Mutations at the interface of an antibody Fv with TerB

The target is the tellurite resistance protein TerB from Ekhidna, possibly a single domain of it: MKDVVKFRALIGIAQADGDFDSAEKEFIRNLAELEGLSMKELKELLQTADKTGNLVKDLDFDDKIDILTYMVKLMKIDGKVLISEIKFCEKVARGLGFEEKSIGFLSGIIEGNPTDTPNFGSIKHRMRKYIIE

The starting binder is an antibody Fv: VH: DVQLQESGPSLVKPSQTLSLTCSVTGDSVTSSEWSWIRKFPGNRLEYMGYVSTQGRTDYNPSLKSRISITRDTSKNQYYLDLNSVTTEDTATYYCANSSDDYWGQGTLVTVSA VL: DIVLTQSPATLSVTPGNSVSLSCRASQSLSFVLHWYQQKSHESPRLLIKYIMSKLSGIPSRFSGSGSGTDFTLSINSVETEDFGMYFCQQDLGPHYTFGGGTKLEIK

A model of the two together, with the target as the first chain:
């Protein structure tokens, strides 16, 4: 996920409840590094982030699946999953309109290897059952 | 504080439908995921299925042809229907939101001729 | 189905001693492994969520560990109130399963 628009939406969700803590900021920094977003670009996004729902409205279904998929991949990348990472991924899932249990499901089918490409076709199909609407 | 209470028959005959009600107080039946879990003689637990906040259901595949979980938002209740029961369905039935640690007291249902 | 195999089926312990309860999965799990306690005549009680995260009010003598297919619930210095059934549960969705349980009883 290298799309600046997706990172803006992610930051907006993180800020929306007024509880954008250091663990969430560190997760986003690590995701930006994994996806090749420069620290300058990330700093600019953090300074200009919009915490309204408008940014999420600009995302299509594919964008939302992409965000969650790479977040879960990052969460698993070193073989240790932190409770703070689980909770942040669940918060983002809820903000994107998915049930929080979708994170556990994704974690079971996504490998944390940096070189692996997720199977979006299968993930998209199976994630439809977790849509909140 | 959330409270769950099961109600329904304690005795059901083979081939009939087992129907149970869970009454929810302290939360809306649409605000959480609600499940049915049963405990067999011999202390084994089985997750039967759930209804999501959006009203979608997922069922244990071994029960999928016989089970239905529904809800009534006006009564703040959700329901279990299990068709074509046999003596092997004798169990204590719990309504629950197990991930938030809310459980009913459980109700023993005996399936016997 | 993901099968969870708990061992031993029964574990006899003198209060004050420490024990470990094993849960093994038929396939690798992520973090969605939980532990429940059920005492006689009570409903199940969630002790530990996500392998190691204790719920509020759970005594410090309980801890969880593990990864992959092997998970452990540890109880340091067992107290008489701890006797009962212990279950692991996975919710990798959509189909959730429980382990067969371990009965913890007084020696």
């Amino acid at each position: 996920m290298k799309d600046v628009v997706k990172f803006r939406a992610l930051i907006g969700i993180a800020q929306a409840d007024g509880d954008f803590d250091s663990a969430e900021k560190e997760f986003i920094r690590n995701l930006a590094e994994l996806e090749g977003l420069s620290m300058k670009e990330l700093k600019e996004l953090l300074q200009t982030a919009d915490k309204t729902g408008n940014l999420v409205k600009d995302l299509d279904f594919d964008d939302k699946i992409d965000i969650l998929t790479y977040m879960v991949k990052l969460m698993k990348i070193d073989g240790k999953v932190l409770i703070s990472e689980i909770k942040f991924c669940e918060k983002v899932a809820r903000g994107l309109g998915f049930e929080e249990k979708s994170i556990g499901f994704l974690s079971g089918i996504i490998e944390g290897n940096p070189t692996d490409t997720p199977n979006f076709g299968s993930i998209k199909h199976r994630m439809r059952k977790y849509i909140i609407e | 504080d959330v409270q769950l209470q099961e109600s329904g028959p304690s005795l059901v005959k083979p081939s009939q439908t087992l129907s149970l009600t869970c009454s929810v107080t302290g939360d809306s039946v649409t605000s959480s995921e609600w499940s049915w879990i049963r405990k067999f003689p011999g202390n084994r637990l089985e997750y039967m299925g759930y209804v999501s906040t959006q009203g979608r259901t997922d069922y244990n595949p071994s029960l999928k042809s016989r089970i239905s979980i529904t809800r009534d938002t006006s009564k703040n209740q959700y329901y279990l229907d299990l068709n074509s029961v046999t003596t092997e369905d004798t169990a204590t039935y719990y309504c629950a939101n197990s991930s938030d640690d809310y459980w009913g007291q459980g109700t023993l249902v005996t399936v016997s001729a | 189905d993901i099968v969870l195999t708990q061992s031993p089926a029964t574990l006899s312990v003198t209060p004050g001693n420490s024990v470990s309860l094993s849960c093994r999965a038929s396939q690798s799990l992520s973090f969605v492994l939980h532990w429940y306690q059920q005492k006689s005549h009570e409903s199940p009680r969630l002790l530990i969520k996500y392998i190691m995260s204790k719920l509020s009010g759970i005594p410090s003598r309980f801890s969880g560990s593990g990864s992959g297919t092997d998970f452990t619930l540890s109880i340091n210095s067992v107290e008489t109130e701890d006797f009962g059934m212990y279950f692991c549960q996975q919710d990798l969705g959509p189909h959730y399963t429980f382990g067969g349980g371990t009965k913890l009883e007084i020696k």

Binder residues carry H: or L: for the heavy or light chain and are numbered sequentially along each; target residues have no prefix. The largely helical site includes a nonpolar patch around M75, V81, I83 and I86, a stretch from K101 to G108, the acids E90 and E99, and the C-terminal segment from R126 onward. All structures and binding effects described here are computed predictions, not laboratory measurements. Each variant is built on and compared with the template, the best design so far.

L:S30H + L:L92D brings a large predicted loss. In the starting design, L:S30 hydrogen-bonds to S107 and L:L92 rests against G108; the variant cannot be placed reliably. Crowding at the first position or a poorly solvated charge at the second could be responsible.

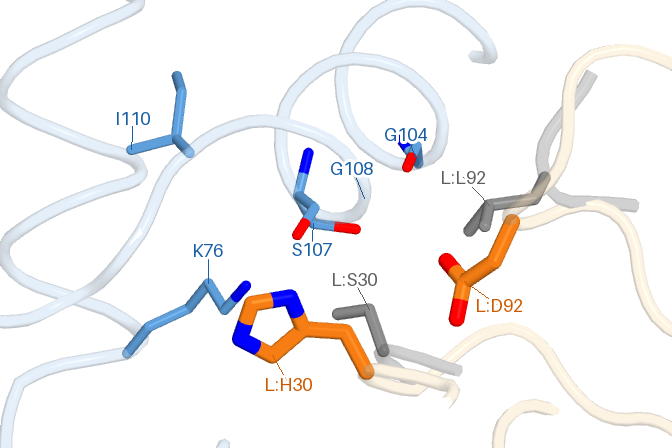
L:S30H + L:L92D near S107 and G108, laid onto the template's pose, with old side chains gray, new ones orange and target residues blue. The close-ups each come from a single predicted structure, whose polar contacts are dashed; the text goes by what most predictions agree on, which may be fewer bonds.

With L:F31S, the modelled interaction gets much weaker. The CDR-L1 phenylalanine lies among M75, V81, I86, I103, G104 and S107, whereas serine yields no dependable pose. A small polar side chain probably leaves this mostly nonpolar pocket unfilled.

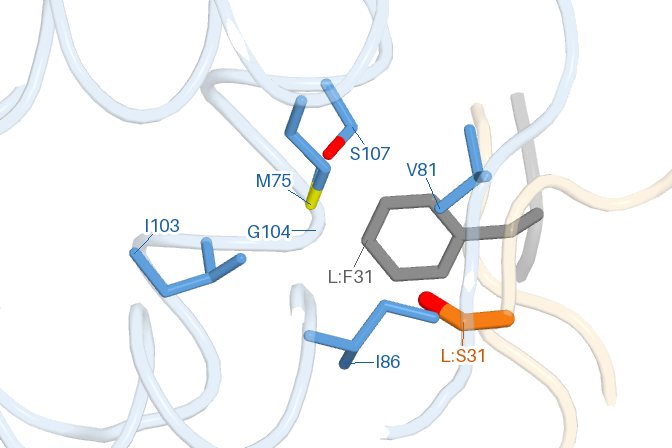
L:F31S with M75, V81, I86 and I103.

H:T53I improves the modelled interface and enters the template. Threonine in CDR-H2 only grazes E99, while isoleucine lies against it, although L:Y96 loses its packing with K101. The larger nonpolar side chain plausibly fills space at this edge of the site.

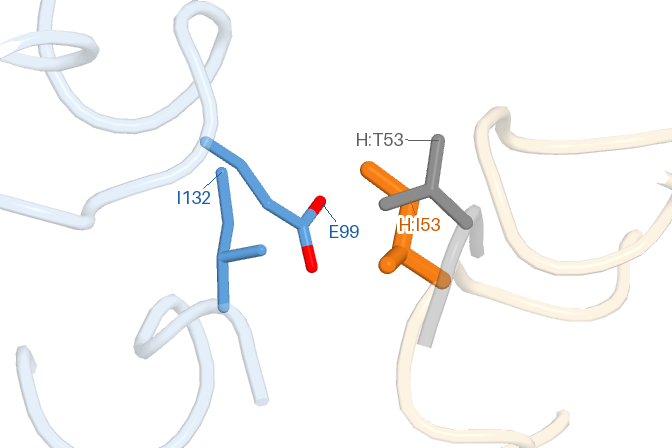
H:T53I with E99 and I132.

L:F31P is predicted to weaken binding greatly, leaving no trustworthy pose. Proline is nonpolar, but it presumably cannot reach into the pocket as phenylalanine does, and it may distort the loop.

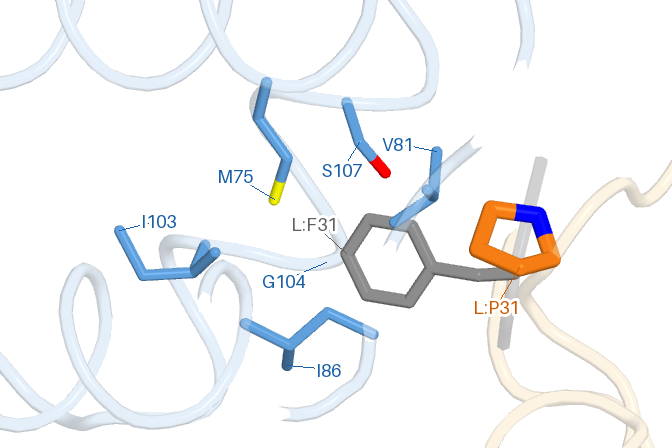
L:F31P laid onto the template's pose, near M75, V81 and I86.

L:M52G leaves the modelled interaction about the same, and the template stands. Methionine touches I83 and glycine makes no lasting contact, so this CDR-L2 contact appears dispensable.

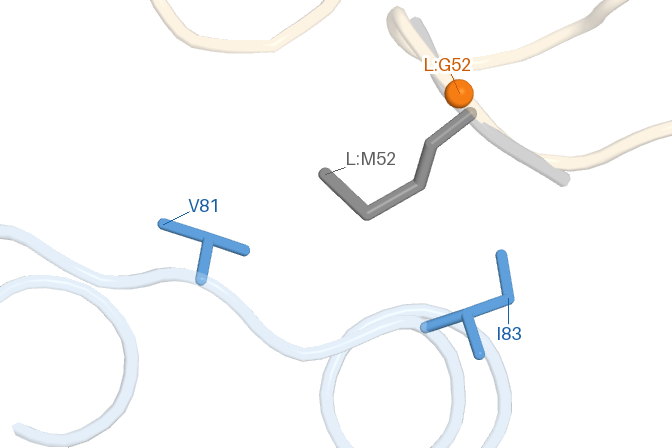
L:M52G with V81 and I83.

H:Q54R + L:Y96L gives a predicted loss. Arginine extends the glutamine's contacts with I131 and I132 to E133, and its backbone hydrogen bonding moves from I131 to I132 and E133. Leucine, however, gives up the tyrosine's hydrogen bond to K101. That may outweigh the added contacts, but the mutations are not tested apart.

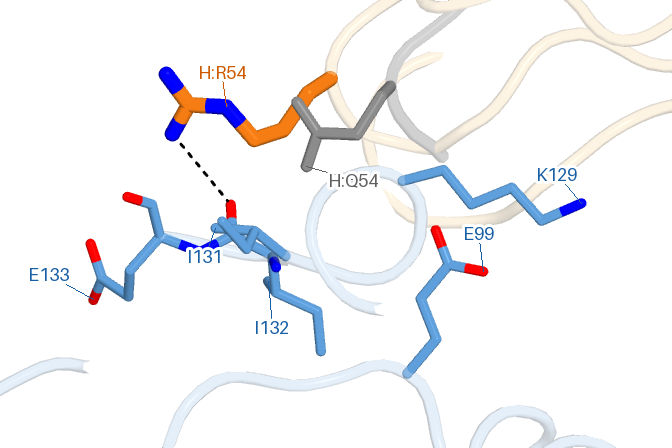
H:Q54R with I131, I132 and E133.

The modelled interface deteriorates sharply with L:Y50E + L:S53I, and the binder's placement becomes uncertain. In the template, L:Y50 lies against I86 and E90 and hydrogen-bonds to the latter, while L:S53 touches I83. Glutamate would put a negative charge beside E90, though this pair alone cannot show which mutation matters.

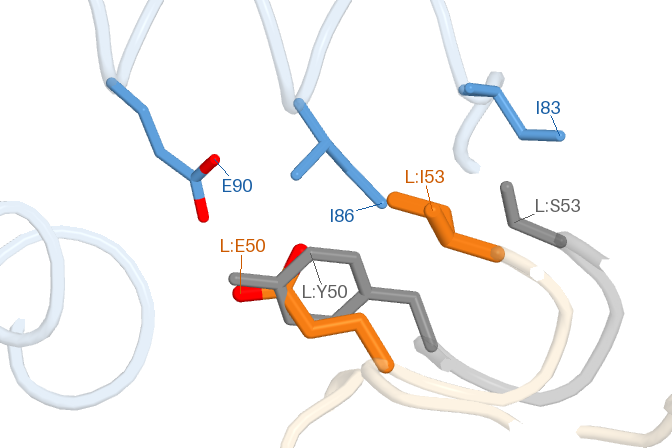
L:Y50E + L:S53I with I83, I86 and E90.

H:I53D causes a large predicted loss, with no reliable pose. Aspartate removes the isoleucine's packing against E99 and would bring two carboxylates together. The order of isoleucine, threonine, then aspartate suggests that this position favors nonpolar bulk and resists negative charge.

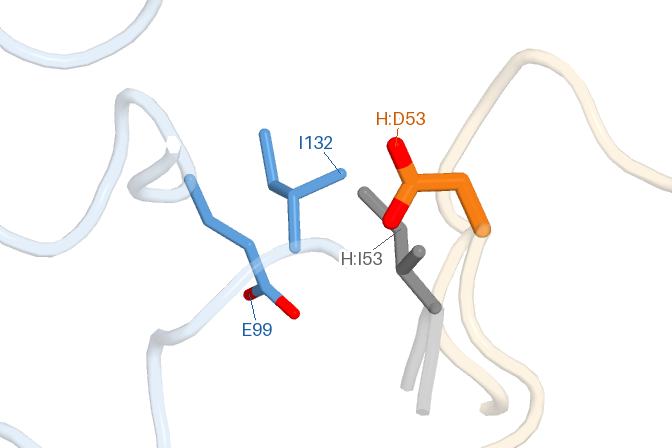
H:I53D with E99 and I132.

L:Y50E on its own makes the modelled interaction much weaker, again without a settled pose. It therefore suffices for a loss like that of the earlier pair, whose L:S53I remains unjudged. Losing the ring against I86 and the hydrogen bond to E90, with repulsion added, is the likely cause.

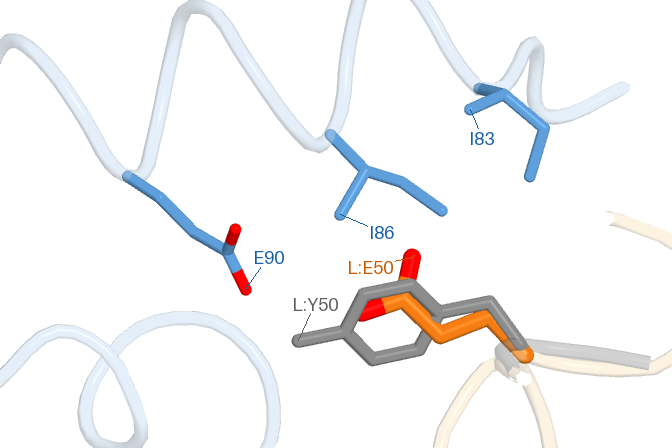
L:Y50E laid onto the template's pose, near I86 and E90.

For L:F31T, the predicted loss is large and the complex is poorly defined. Threonine has a methyl group that serine lacks, but it still seems far too short to replace the ring between M75, V81 and I86.

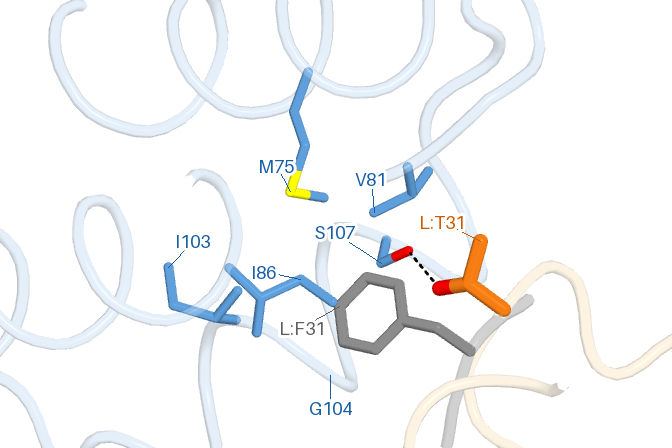
L:F31T with M75, V81, I86 and G104.

L:S30Y is predicted to weaken binding severely. Serine sits close against S107 and hydrogen-bonds to it; tyrosine yields no credible pose. Together with the earlier histidine variant, this suggests that there is little room for a ring here.

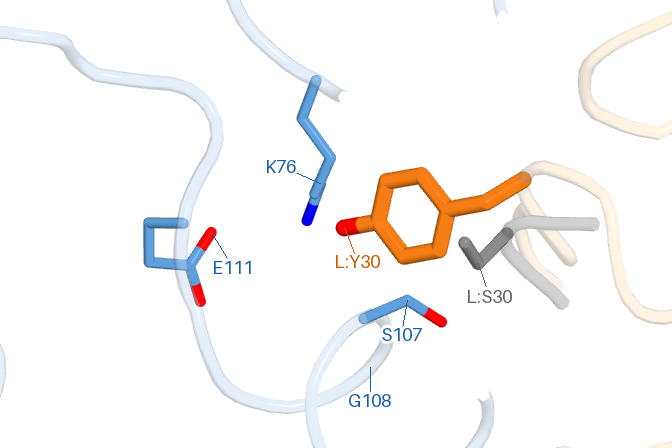
L:S30Y with K76, S107, G108 and E111.

L:P94Q produces a predicted gain and is carried forward. The CDR-L3 proline only brushes K129, and glutamine has no persistent target contact, so the contacts do not explain the result. A change in loop flexibility is one possibility.

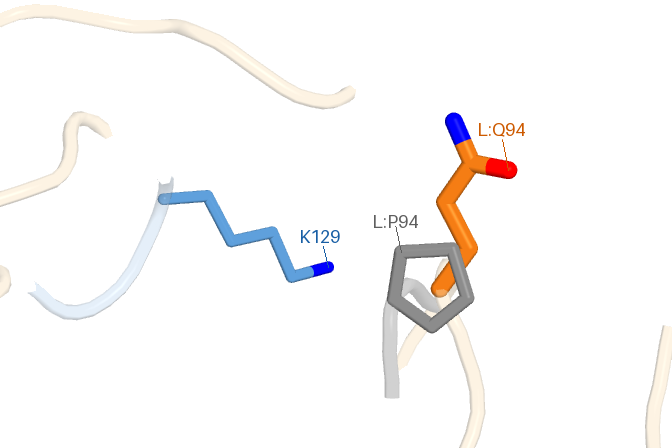
L:P94Q with K129.

The modelled interaction gets stronger with H:S52A + L:G93D, and both join the template. Neither original residue has a steady target contact. Aspartate now forms salt bridges with R126 and K129, hydrogen-bonds to Y130 and lies against F105, while alanine just reaches E99. Elsewhere, H:R56 gains a salt bridge with E99, and H:Q54 loses its hydrogen bond to the I131 backbone. An acid facing basic residues is an attractive explanation, but neither mutation is isolated.

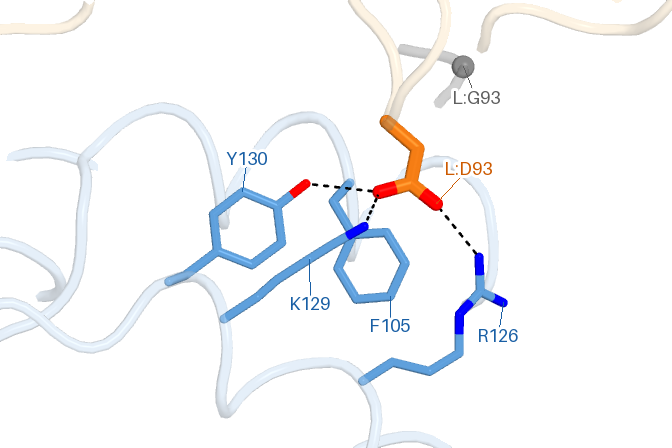
L:G93D with F105, R126, K129 and Y130.

L:Y50L makes the modelled interface deteriorate badly, with no dependable pose. Leucine adds no charge, so repulsion cannot account for every loss at this position. Both leucine and glutamate lack the aromatic ring and the hydroxyl that bonds to E90, and either or both features may be needed.

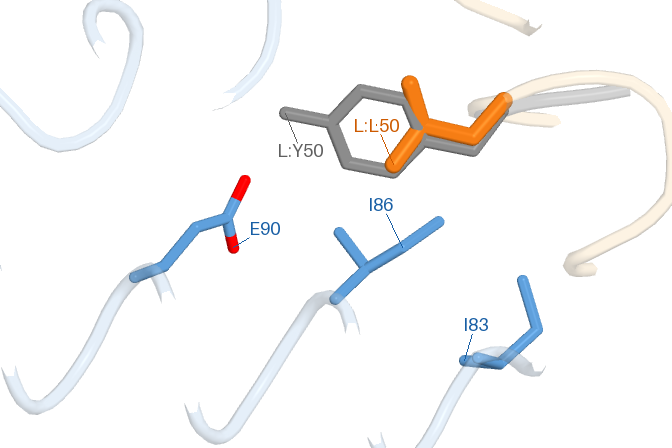
L:Y50L laid onto the template's pose, near I83, I86 and E90.

L:F31Y + L:D91S results in a large predicted loss. Tyrosine keeps the phenylalanine's contacts, also touches I103 and hydrogen-bonds to the G104 backbone, but serine forfeits the aspartate's salt bridge with K101. Meanwhile, H:I53 and H:Q54 lose packing and a backbone hydrogen bond, respectively, at I132, and H:Q54 bonds to E99. The missing salt bridge is a plausible cause, though burying the tyrosine hydroxyl could also be costly.

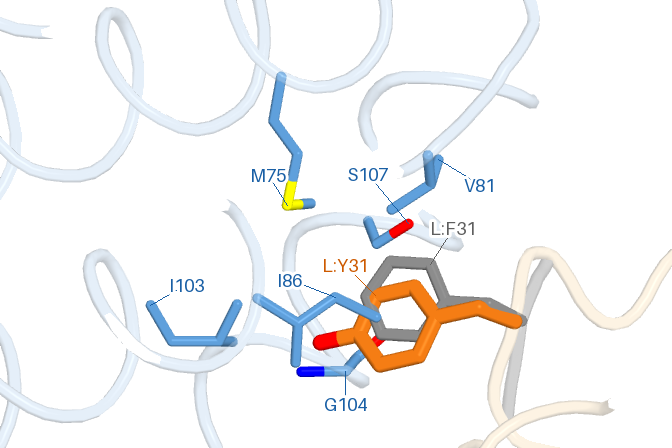
L:F31Y with M75, V81, I86, I103 and G104.

H:Q54G + H:S99Y makes no appreciable difference to predicted binding and is not kept. Glycine loses the glutamine's hydrogen bond to the I132 backbone and retains only a glancing contact. In CDR-H3, tyrosine lies against K101, which serine hardly reaches, and hydrogen-bonds to E90. The two changes may offset each other, or both may matter little.

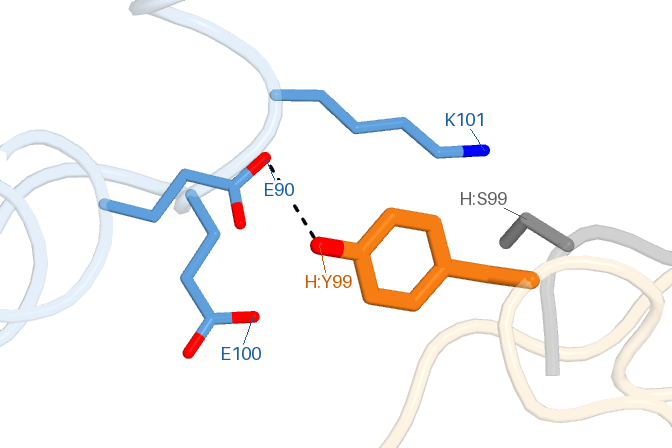
H:S99Y with E90, E100 and K101.

With L:V32T, the modelled interaction gets weaker. Both side chains rest against G104, and L:F31 even gains a contact with I103, so the contacts offer no clear cause. Threonine matches valine in shape, and its hydroxyl may be poorly satisfied where a methyl group sat.

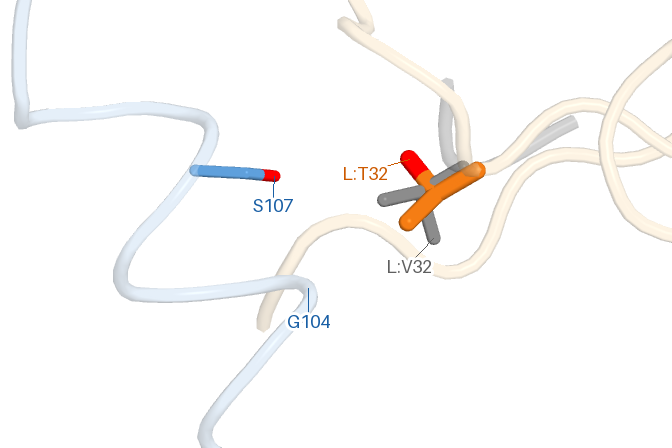
L:V32T with G104 and S107.

The best design overall carries H:S52A + H:T53I + L:G93D + L:P94Q: VH: DVQLQESGPSLVKPSQTLSLTCSVTGDSVTSSEWSWIRKFPGNRLEYMGYVAIQGRTDYNPSLKSRISITRDTSKNQYYLDLNSVTTEDTATYYCANSSDDYWGQGTLVTVSA VL: DIVLTQSPATLSVTPGNSVSLSCRASQSLSFVLHWYQQKSHESPRLLIKYIMSKLSGIPSRFSGSGSGTDFTLSINSVETEDFGMYFCQQDLDQHYTFGGGTKLEIK

Its modelled interface is confidently placed and much improved over that of the starting design.

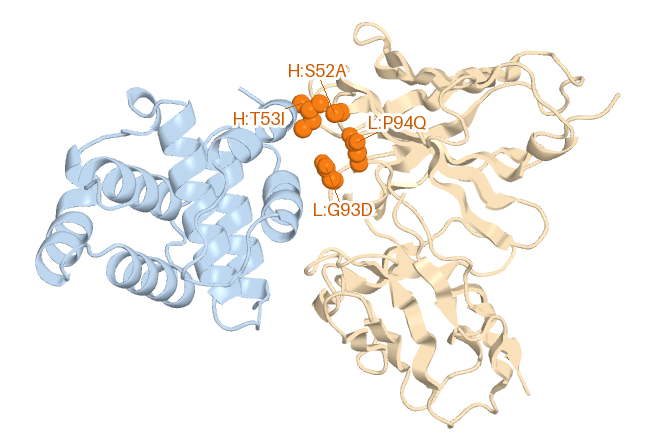
The final complex, with the target pale blue, the binder pale orange and side chains that differ from the start as orange spheres.

Against this target, the predictions favor a light-chain core that closely fits the helical surface. Phenylalanine at L:31 fills the pocket around M75, V81, I86 and G104, and tyrosine at L:50 covers I86 while bonding to E90. Beside them, a small serine at L:30 suits S107 and a nonpolar valine at L:32 suits G104. The L:M52 contact with I83 seems optional.

Around this core, the favored design pairs opposite charges: H:E33 and L:D91 with K101, L:D93 with R126 and K129, and H:R56 with E99, although no variant tests these pairings singly. Isoleucine is preferred at H:53, where it ends up against I132, and glutamine at L:94 helps for reasons the contacts do not reveal.

The predictions disfavor small residues at L:31, rings at L:30, a hydroxyl at L:32, replacing L:Y50 with leucine or glutamate, and an acid at H:53 beside E99. Both variants that remove a polar bond to K101 also fare worse, each alongside a second mutation, so those bonds are best preserved.